Tuning a minibinder against a citrus phosphotransfer protein

The binder covers a mostly helical surface of a histidine-containing phosphotransfer protein from Citrus, where hydrophobic side chains lie among acidic and small polar ones. It has 69 residues and three helices, and meets the target with the first two and the loop between them.

Target sequence: MEALRQQISAMRQSFFDEDILDTHIFQLEQVEHISDPSLFEDFVNVYLRDSTKTLAIIEEEIANNPVNYMDLDKYFHQLKSSSNCIGANKVVNEAKKAIELCKEENLEAAKASFEKMKVEHTTLKTKLQAYLEVK

Starting binder: SLARLALAMKIIQIERPVPGGTELYWKVFRRRVRKLGVDLSDAEIRAIFDETLAEARAEVERRRRAANQ

Predicted structure:
């Protein structure tokens, strides 16, 4: 019991220390006492489902010739907004960069930012899924 | 219960205000209300969500003004 609680606490701290999440999403665990014990899990699962779908759409759109920058801008904003809701700071920062690069119509740089965005999202997904398994 | 879910969602939006983007909060709220099995349309669920969001935004504003006194 104590060792598991220490493991969960260390996992929470690692999200913050690695700047993968801010601490606000873990406040959801505090409010579960008020409403429903699966609220945090639902937030994570809805976010991962929707963000994965959005990234897949961006993958298709960014490969078009010609690229529709208005559509890319829309999907980058969707990812930025949902990632900000859960405090996924590295994904938010990469989405901000991609939005500005789309405004400049700098496709090569936007593609590079998108590749890094996918790496950051995969890291986040892996750590969140591991946390849900232990929690 | 629906009332306790709405309270939890309000608290979350007070603690993590997201100007301009509440779609994730809406999707989670709708999912949770559907799991409760209450006989509400999407429009009725949306109205409850919008009221909850408005209450959260009002509370954030009250806290901001108090901090600036």
């Amino acid at each position: 019991m104590e060792a598991l609680r220490q493991q969960i606490s260390a996992m929470r701290q690692s999200f913050f220390d690695e700047d993968i999440l801010d601490t606000h999403i873990f406040q959801l665990e505090q409010v579960e006492h008020i409403s429903d014990p699966s609220l945090f899990e639902d937030f994570v699962n809805v976010y991962l489902r929707d963000s994965t779908k959005t990234l897949a759409i961006i993958e298709e759109e960014i490969a078009n010739n010609p690229v529709n920058y208005m559509d890319l801008d829309k999907y980058f904003h969707q990812l930025k907004s949902s990632s900000n809701c859960i405090g996924a700071n590295k994904v938010v920062n990469e989405a901000k960069k991609a939005i500005e690069l789309c405004k400049e119509e700098n496709l090569e740089a936007a593609k590079a930012s998108f590749e890094k965005m996918k790496v950051e999202h995969t890291t986040l997904k892996t750590k969140l899924q591991a946390y849900l398994e232990v929690k | 219960s629906l009332a306790r879910l709405a309270l939890a969602m309000k608290i979350i939006q007070i603690e993590r205000p997201v100007p301009g983007g509440t779609e994730l909060y809406w999707k989670v709220f709708r999912r949770r209300v559907r799991k409760l099995g209450v006989d509400l349309s999407d429009a009725e669920i949306r109205a409850i969500f919008d009221e909850t969001l408005a209450e959260a935004r009002a509370e954030v504003e009250r806290r901001r003004r108090a901090a600036n006194q």

The structures here are computed rather than measured, so read every effect on binding as a prediction. Each step edits the reference, meaning the best design so far, and is compared with it.

Step 1. What verdict would you give L5S/I11D/I12K? In helix 1, binder L5 grazes target S35, I11 rests on target V31, and I12 on target L28, V31 and F43. Result: strongly unfavourable; predicted binding plunges, and no reliable pose emerges. Placing two charges against a hydrophobic patch is a likely cause, though the edits are not separated.

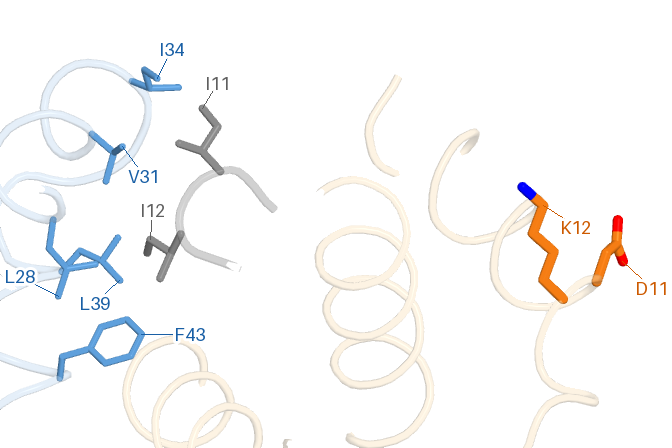
I12K and I11D laid onto the reference pose near target L28, V31, I34, L39 and F43, with old side chains gray, new ones orange and target residues blue. The close-ups each come from a single predicted structure, whose polar contacts are dashed; the text follows the consensus of the predictions, so the two can differ.

Step 2. How does L5S/L24V/R32K change binding? Binder L5 skims target S35. In helix 2, L24 sits against target V46, Y47, S82 and C85, while R32 forms salt bridges with target D36 and D42. Result: it severely erodes predicted binding. The model cannot place this variant with confidence. Valine may underfill the site at position 24, but any of the three edits could contribute.

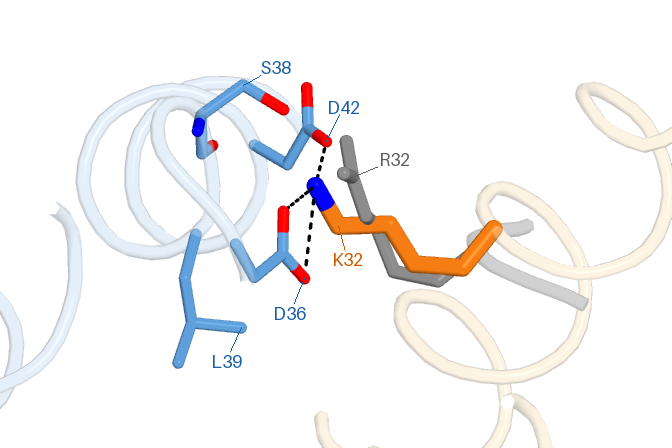
R32K beside target D36, S38, L39 and D42.

Step 3. Is M9F/E15Q/V60I a help, a hindrance or neither? Binder M9 lies against target F43, E15 brushes target H24 and Q27, and V60 in helix 3 has no lasting target contact. Result: a predicted help, and all three edits enter the reference. F9 reaches target L39 as well as F43, Q15 settles against target Q27, and I60 stays out of the interface. Broader packing and one less negative charge near an acidic target could both matter.

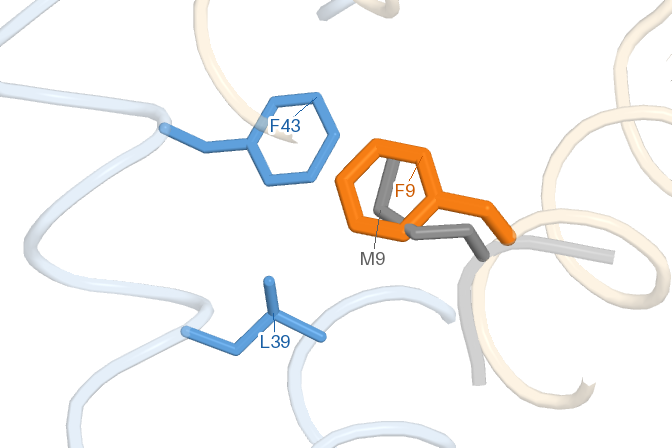
M9F with target L39 and F43.

Step 4. Would A8S/L24I/R32E make the complex more or less stable? Binder A8 touches target I34, L24 sits among target V46, Y47, S82 and C85, and R32 pairs with target D36 and D42. Result: less stable in the model. S8 hydrogen-bonds to target S35, and I24 gains target F43 and D50 but loses Y47. E32 puts a negative charge near both aspartates, a plausible penalty that this combination cannot isolate.

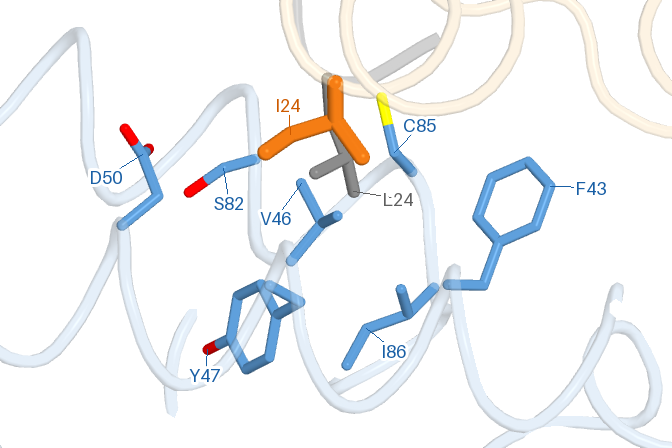
L24I among target F43, V46, Y47, D50, S82, C85 and I86.

Step 5. Can V18A be regarded as beneficial? Binder V18, in the loop, leans on target C85. Result: no, it is predicted to be inconsequential, and valine stays. Alanine hardly reaches C85, which suggests that this contact adds little.

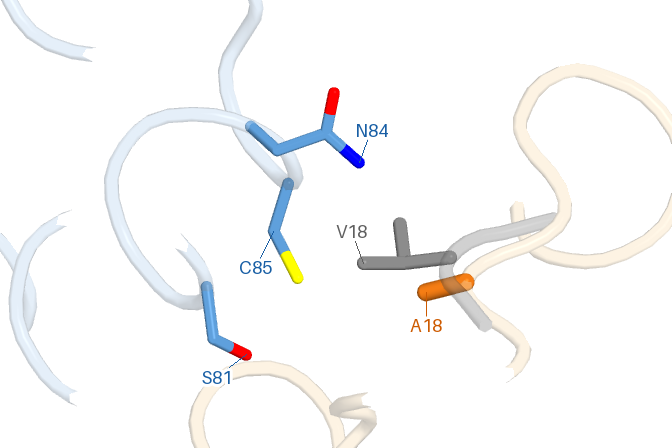
V18A near target S81, N84 and C85.

Step 6. What is the verdict on F9V? Binder F9 covers target L39 and F43. Result: very unfavourable; computed binding falls sharply. V9 makes no steady target contact, and binder A8 and I12 lose their hold on target I34 and F43, respectively. Valine seems too short to span the gap, and the rest of helix 1 may sit less well as a result.

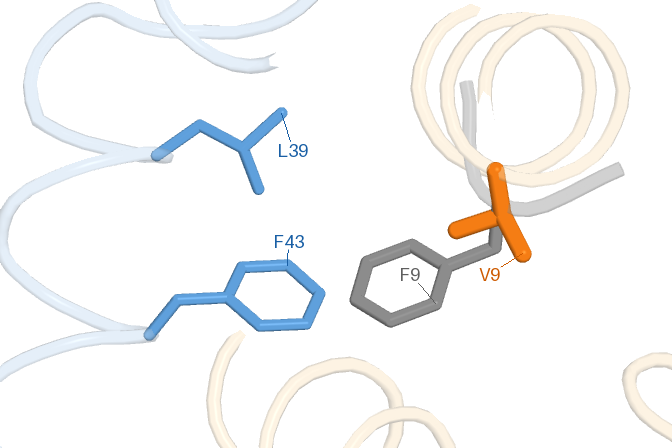
F9V opposite target L39 and F43.

Step 7. What does L5F do to binding? Binder L5 only just meets target S35. Result: it greatly weakens predicted binding. F5 merely grazes target S35 and L39, while binder F9 loses target L39 and F43, and binder I12 also loses F43. The bulky ring probably displaces helix 1 from its more useful contacts.

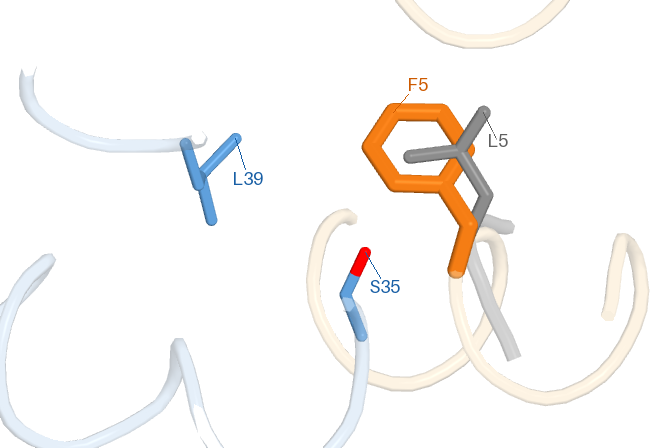
L5F next to target S35 and L39.

Step 8. Does Q15M/Y25Q/K27L help, hinder or do neither? Binder Q15 touches target Q27, Y25 rests on target F43 and C85, and K27 forms a salt bridge with target D50. Result: a major hindrance in the prediction, with no trustworthy pose. Losing both an aromatic ring and a charge pair could explain it, but the blame cannot be divided.

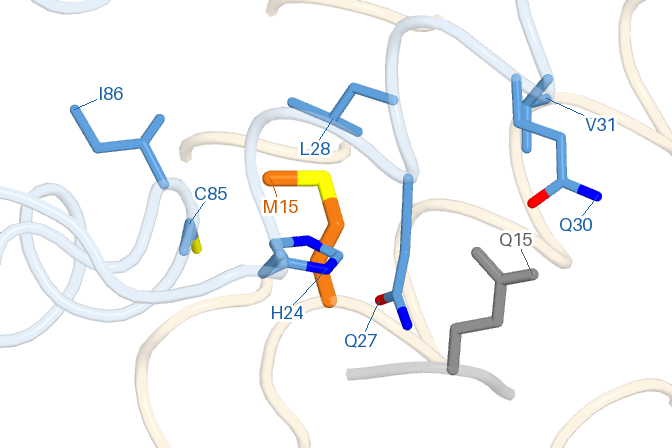
Q15M laid onto the reference pose among target H24, Q27, L28, Q30, V31, C85 and I86.

Step 9. With R16M, is the complex more or less stable? Binder R16 reaches from the loop to pair with target D22, lie against target H24, and hydrogen-bond to target N84, including its backbone. Result: less stable, as modelled. M16 contacts target H24, I25 and L28 but makes none of the polar links. The added hydrophobic packing apparently cannot replace them.

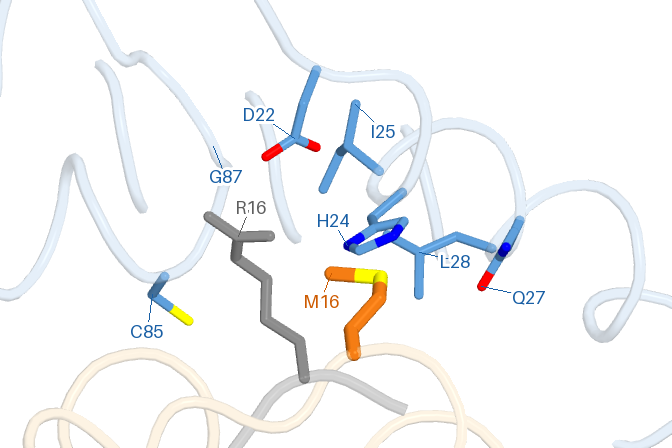
R16M near target D22, H24, I25, Q27, L28, C85 and G87.

Step 10. Is A66I beneficial for engaging the target? Binder A66, near the end of helix 3, has no regular target contact. Result: no, predicted binding is essentially unchanged, and the edit is dropped. Isoleucine also stays clear of the target, presumably too distant to matter.

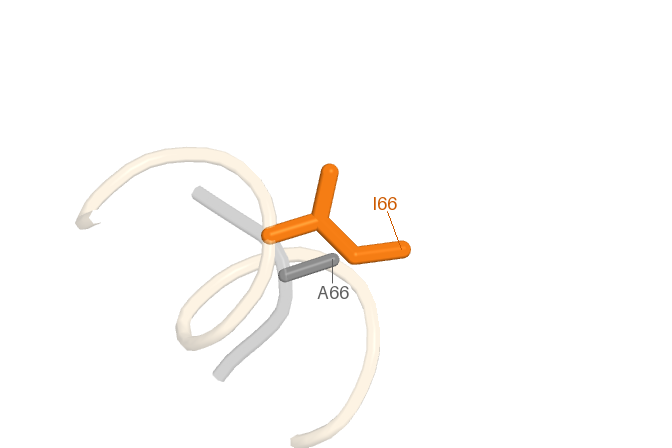
A66I, with no target residue close enough to draw.

Step 11. How would you judge Q15N/K27L/V28I? Binder Q15 meets target Q27, K27 pairs with target D50, and V28 in helix 2 nestles against target F43 and V46. Result: highly unfavourable; expected binding drops steeply. N15 and L27 scarcely touch the target, and the salt bridge is gone. I28 keeps valine's partners, but binder R31 stops packing against target D42. Lost contacts and crowding at position 28 are both possible causes.

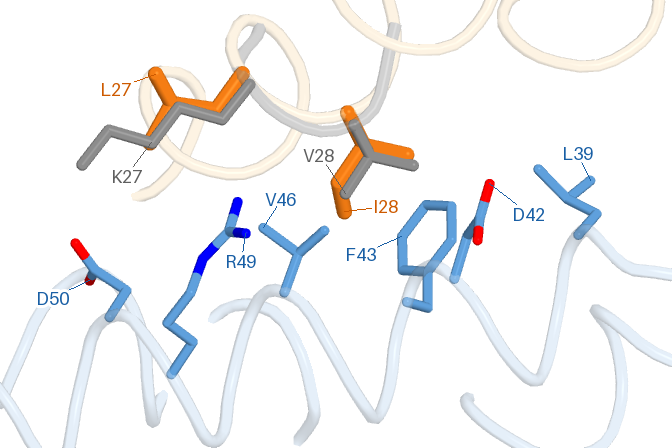
V28I and K27L facing target L39, D42, F43, V46, R49 and D50.

Step 12. How does R4K/K27P/R32K affect binding? Binder R4 lies against target I34 and hydrogen-bonds to its backbone, K27 pairs with target D50, and R32 with target D36 and D42. Result: it erodes predicted binding heavily, leaving no dependable pose. Proline inside helix 2 is the natural suspect because it interrupts backbone hydrogen bonding, though it is not tested alone.

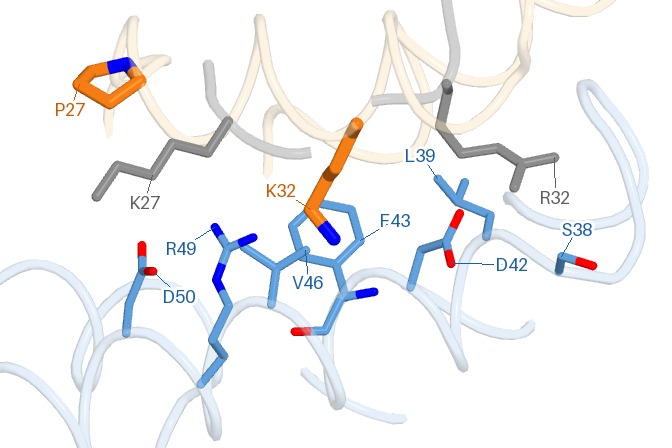
R32K and K27P laid onto the reference pose near target S38, L39, D42, F43, V46, R49 and D50.

Step 13. Is K27N a help, a hindrance or neither? Binder K27 touches target D50 and forms a salt bridge with it. Result: neither, according to the model, so lysine remains. N27 hydrogen-bonds to D50, suggesting that a neutral polar partner can stand in for the charge.

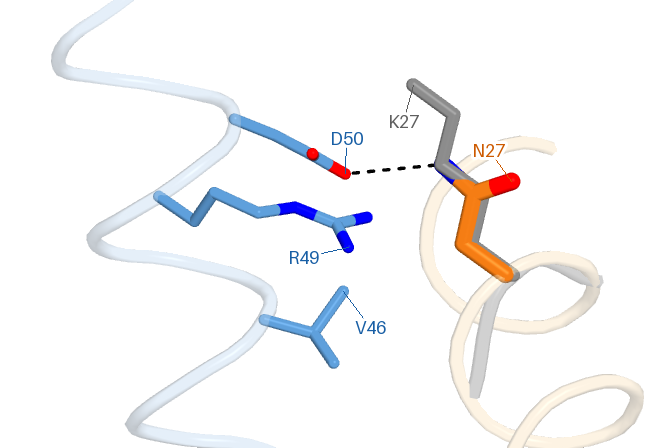
K27N beside target V46, R49 and D50.

Step 14. Would G21E leave the complex more or less stable? Binder G21, at the start of helix 2, brushes target S81 and C85. Result: about equally stable in the prediction, and glycine is kept. E21 gains a salt bridge with target K80, packing against target S81 and a hydrogen bond to target N84. These bring no evident advantage, perhaps because the cost of shedding water offsets them.

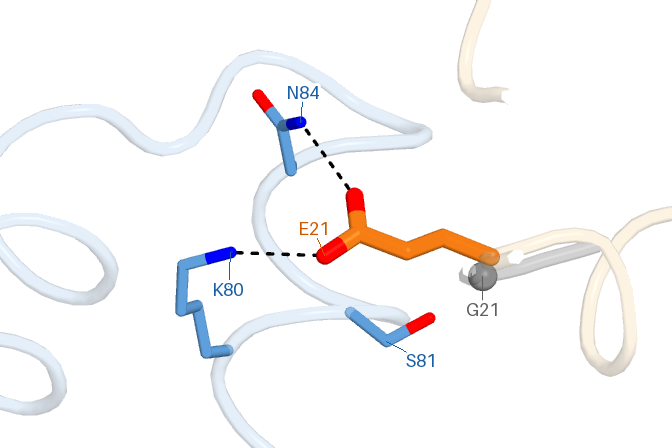
G21E with target K80, S81 and N84.

Step 15. Can L24F be counted as beneficial? Binder L24 contacts target V46, Y47, S82 and C85. Result: yes, it is predicted to be beneficial, and it joins the reference. F24 keeps all four partners and adds target F43 and I86, while the backbone of binder G20 gains a hydrogen bond to target S81. The larger ring appears to fill this mostly hydrophobic pocket more completely.

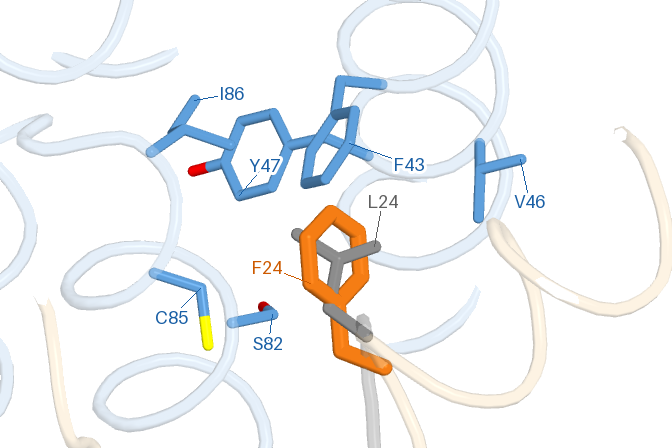
L24F among target F43, V46, Y47, S82, C85 and I86.

Step 16. What verdict does R32A earn? Binder R32 now lies against target D36, L39 and D42, with a salt bridge to D42. Result: favourable; predicted binding rises, and the edit is carried forward. A32 hardly touches the target, but others do more: binder R31 packs against target V46, binder K35 hydrogen-bonds to target S38, and the backbone of binder P19 bonds to target S81. Removing a long side chain may let the binder seat better, and alanine also suits a helix.

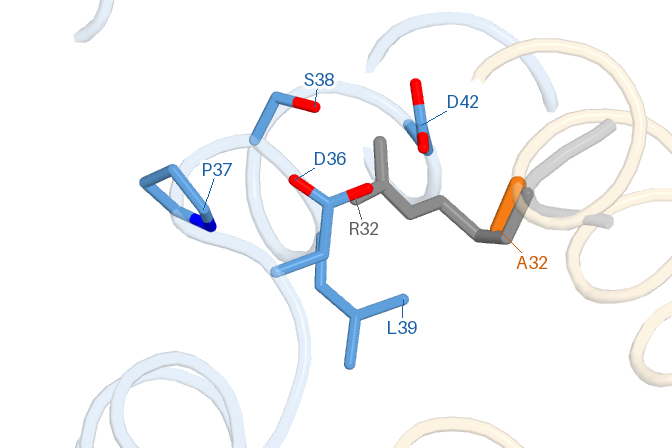
R32A near target D36, P37, S38, L39 and D42.

Step 17. How does Y25F change binding? Binder Y25 rests on target F43 and C85. Result: it sharply reduces computed binding. F25 keeps both partners, but binder V18 and P19 lose their contacts with target S81. The hydroxyl may help position the loop, though the ring's own contacts do not explain so large a loss.

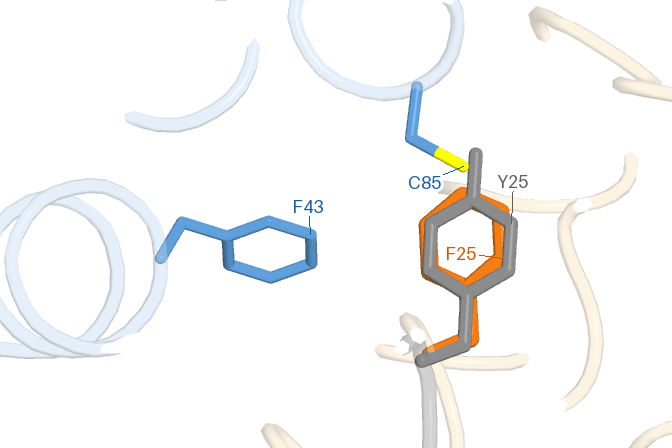
Y25F against target F43 and C85.

Step 18. Does F9M help, hinder or do neither? Binder F9 spans target L39 and F43. Result: neither, really; predicted binding holds level, and phenylalanine stays. M9 still reaches target F43, and binder L5 takes up the contact with target L39. Alongside step 6, this suggests that reach matters more here than aromaticity, and it cautions against crediting step 3 to M9F alone.

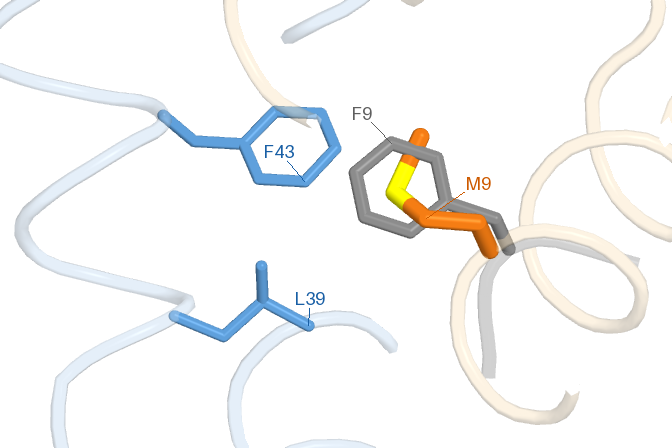
F9M with target L39 and F43.

Step 19. Would V28M make the complex more or less stable? Binder V28 fits against target D42, F43 and V46. Result: much less stable in the model. M28 touches the same residues, but binder F24 loses target V46, binder P19 loses its hydrogen bond to target S81, and binder K35 no longer packs against target D42. The longer side chain probably wedges the surfaces apart.

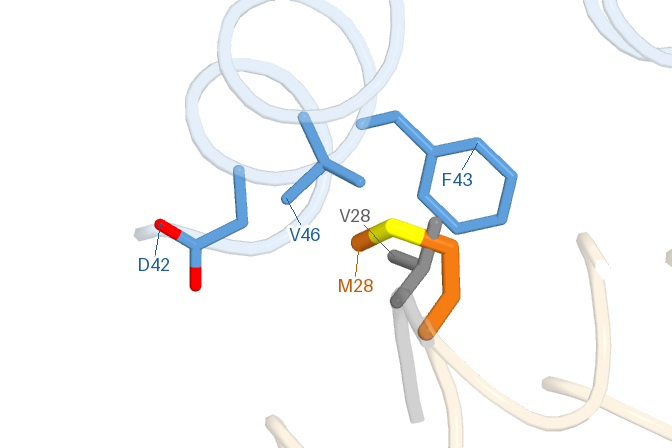
V28M against target D42, F43 and V46.

The best design overall comes from step 16 and carries M9F/E15Q/V60I/L24F/R32A. It is predicted to bind far better than the starting design, with a confidently modelled interface.

Final binder: SLARLALAFKIIQIQRPVPGGTEFYWKVFRRAVRKLGVDLSDAEIRAIFDETLAEARAEIERRRRAANQ

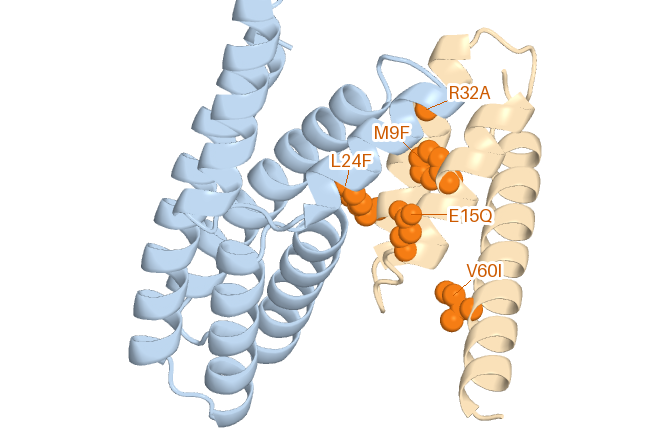
The whole final complex, with the target pale blue, the binder pale orange and side chains that differ from the start as orange spheres.

What does this target want? The predictions favour close hydrophobic packing around target F43, with each binder side chain sized to its space: phenylalanine at 24, phenylalanine or methionine at 9, tyrosine with its hydroxyl at 25, and a compact valine at 28. Binder I11 and I12 cover the neighbouring patch at target V31, though neither is tested alone.

Around that core, the models favour arginine at binder position 16 for target D22 and N84, and a loop whose backbone can reach target S81. Lysine or asparagine at 27 serves target D50. Alanine is preferred to arginine at 32, leaving binder R31 and K35 to pair with target D42. The predictions argue against extra bulk at binder positions 5 and 28 and a short side chain at 9. Less certainly, since these come only in combinations, they also discourage charges on the hydrophobic face, an acid facing the target's aspartates, and proline within helix 2.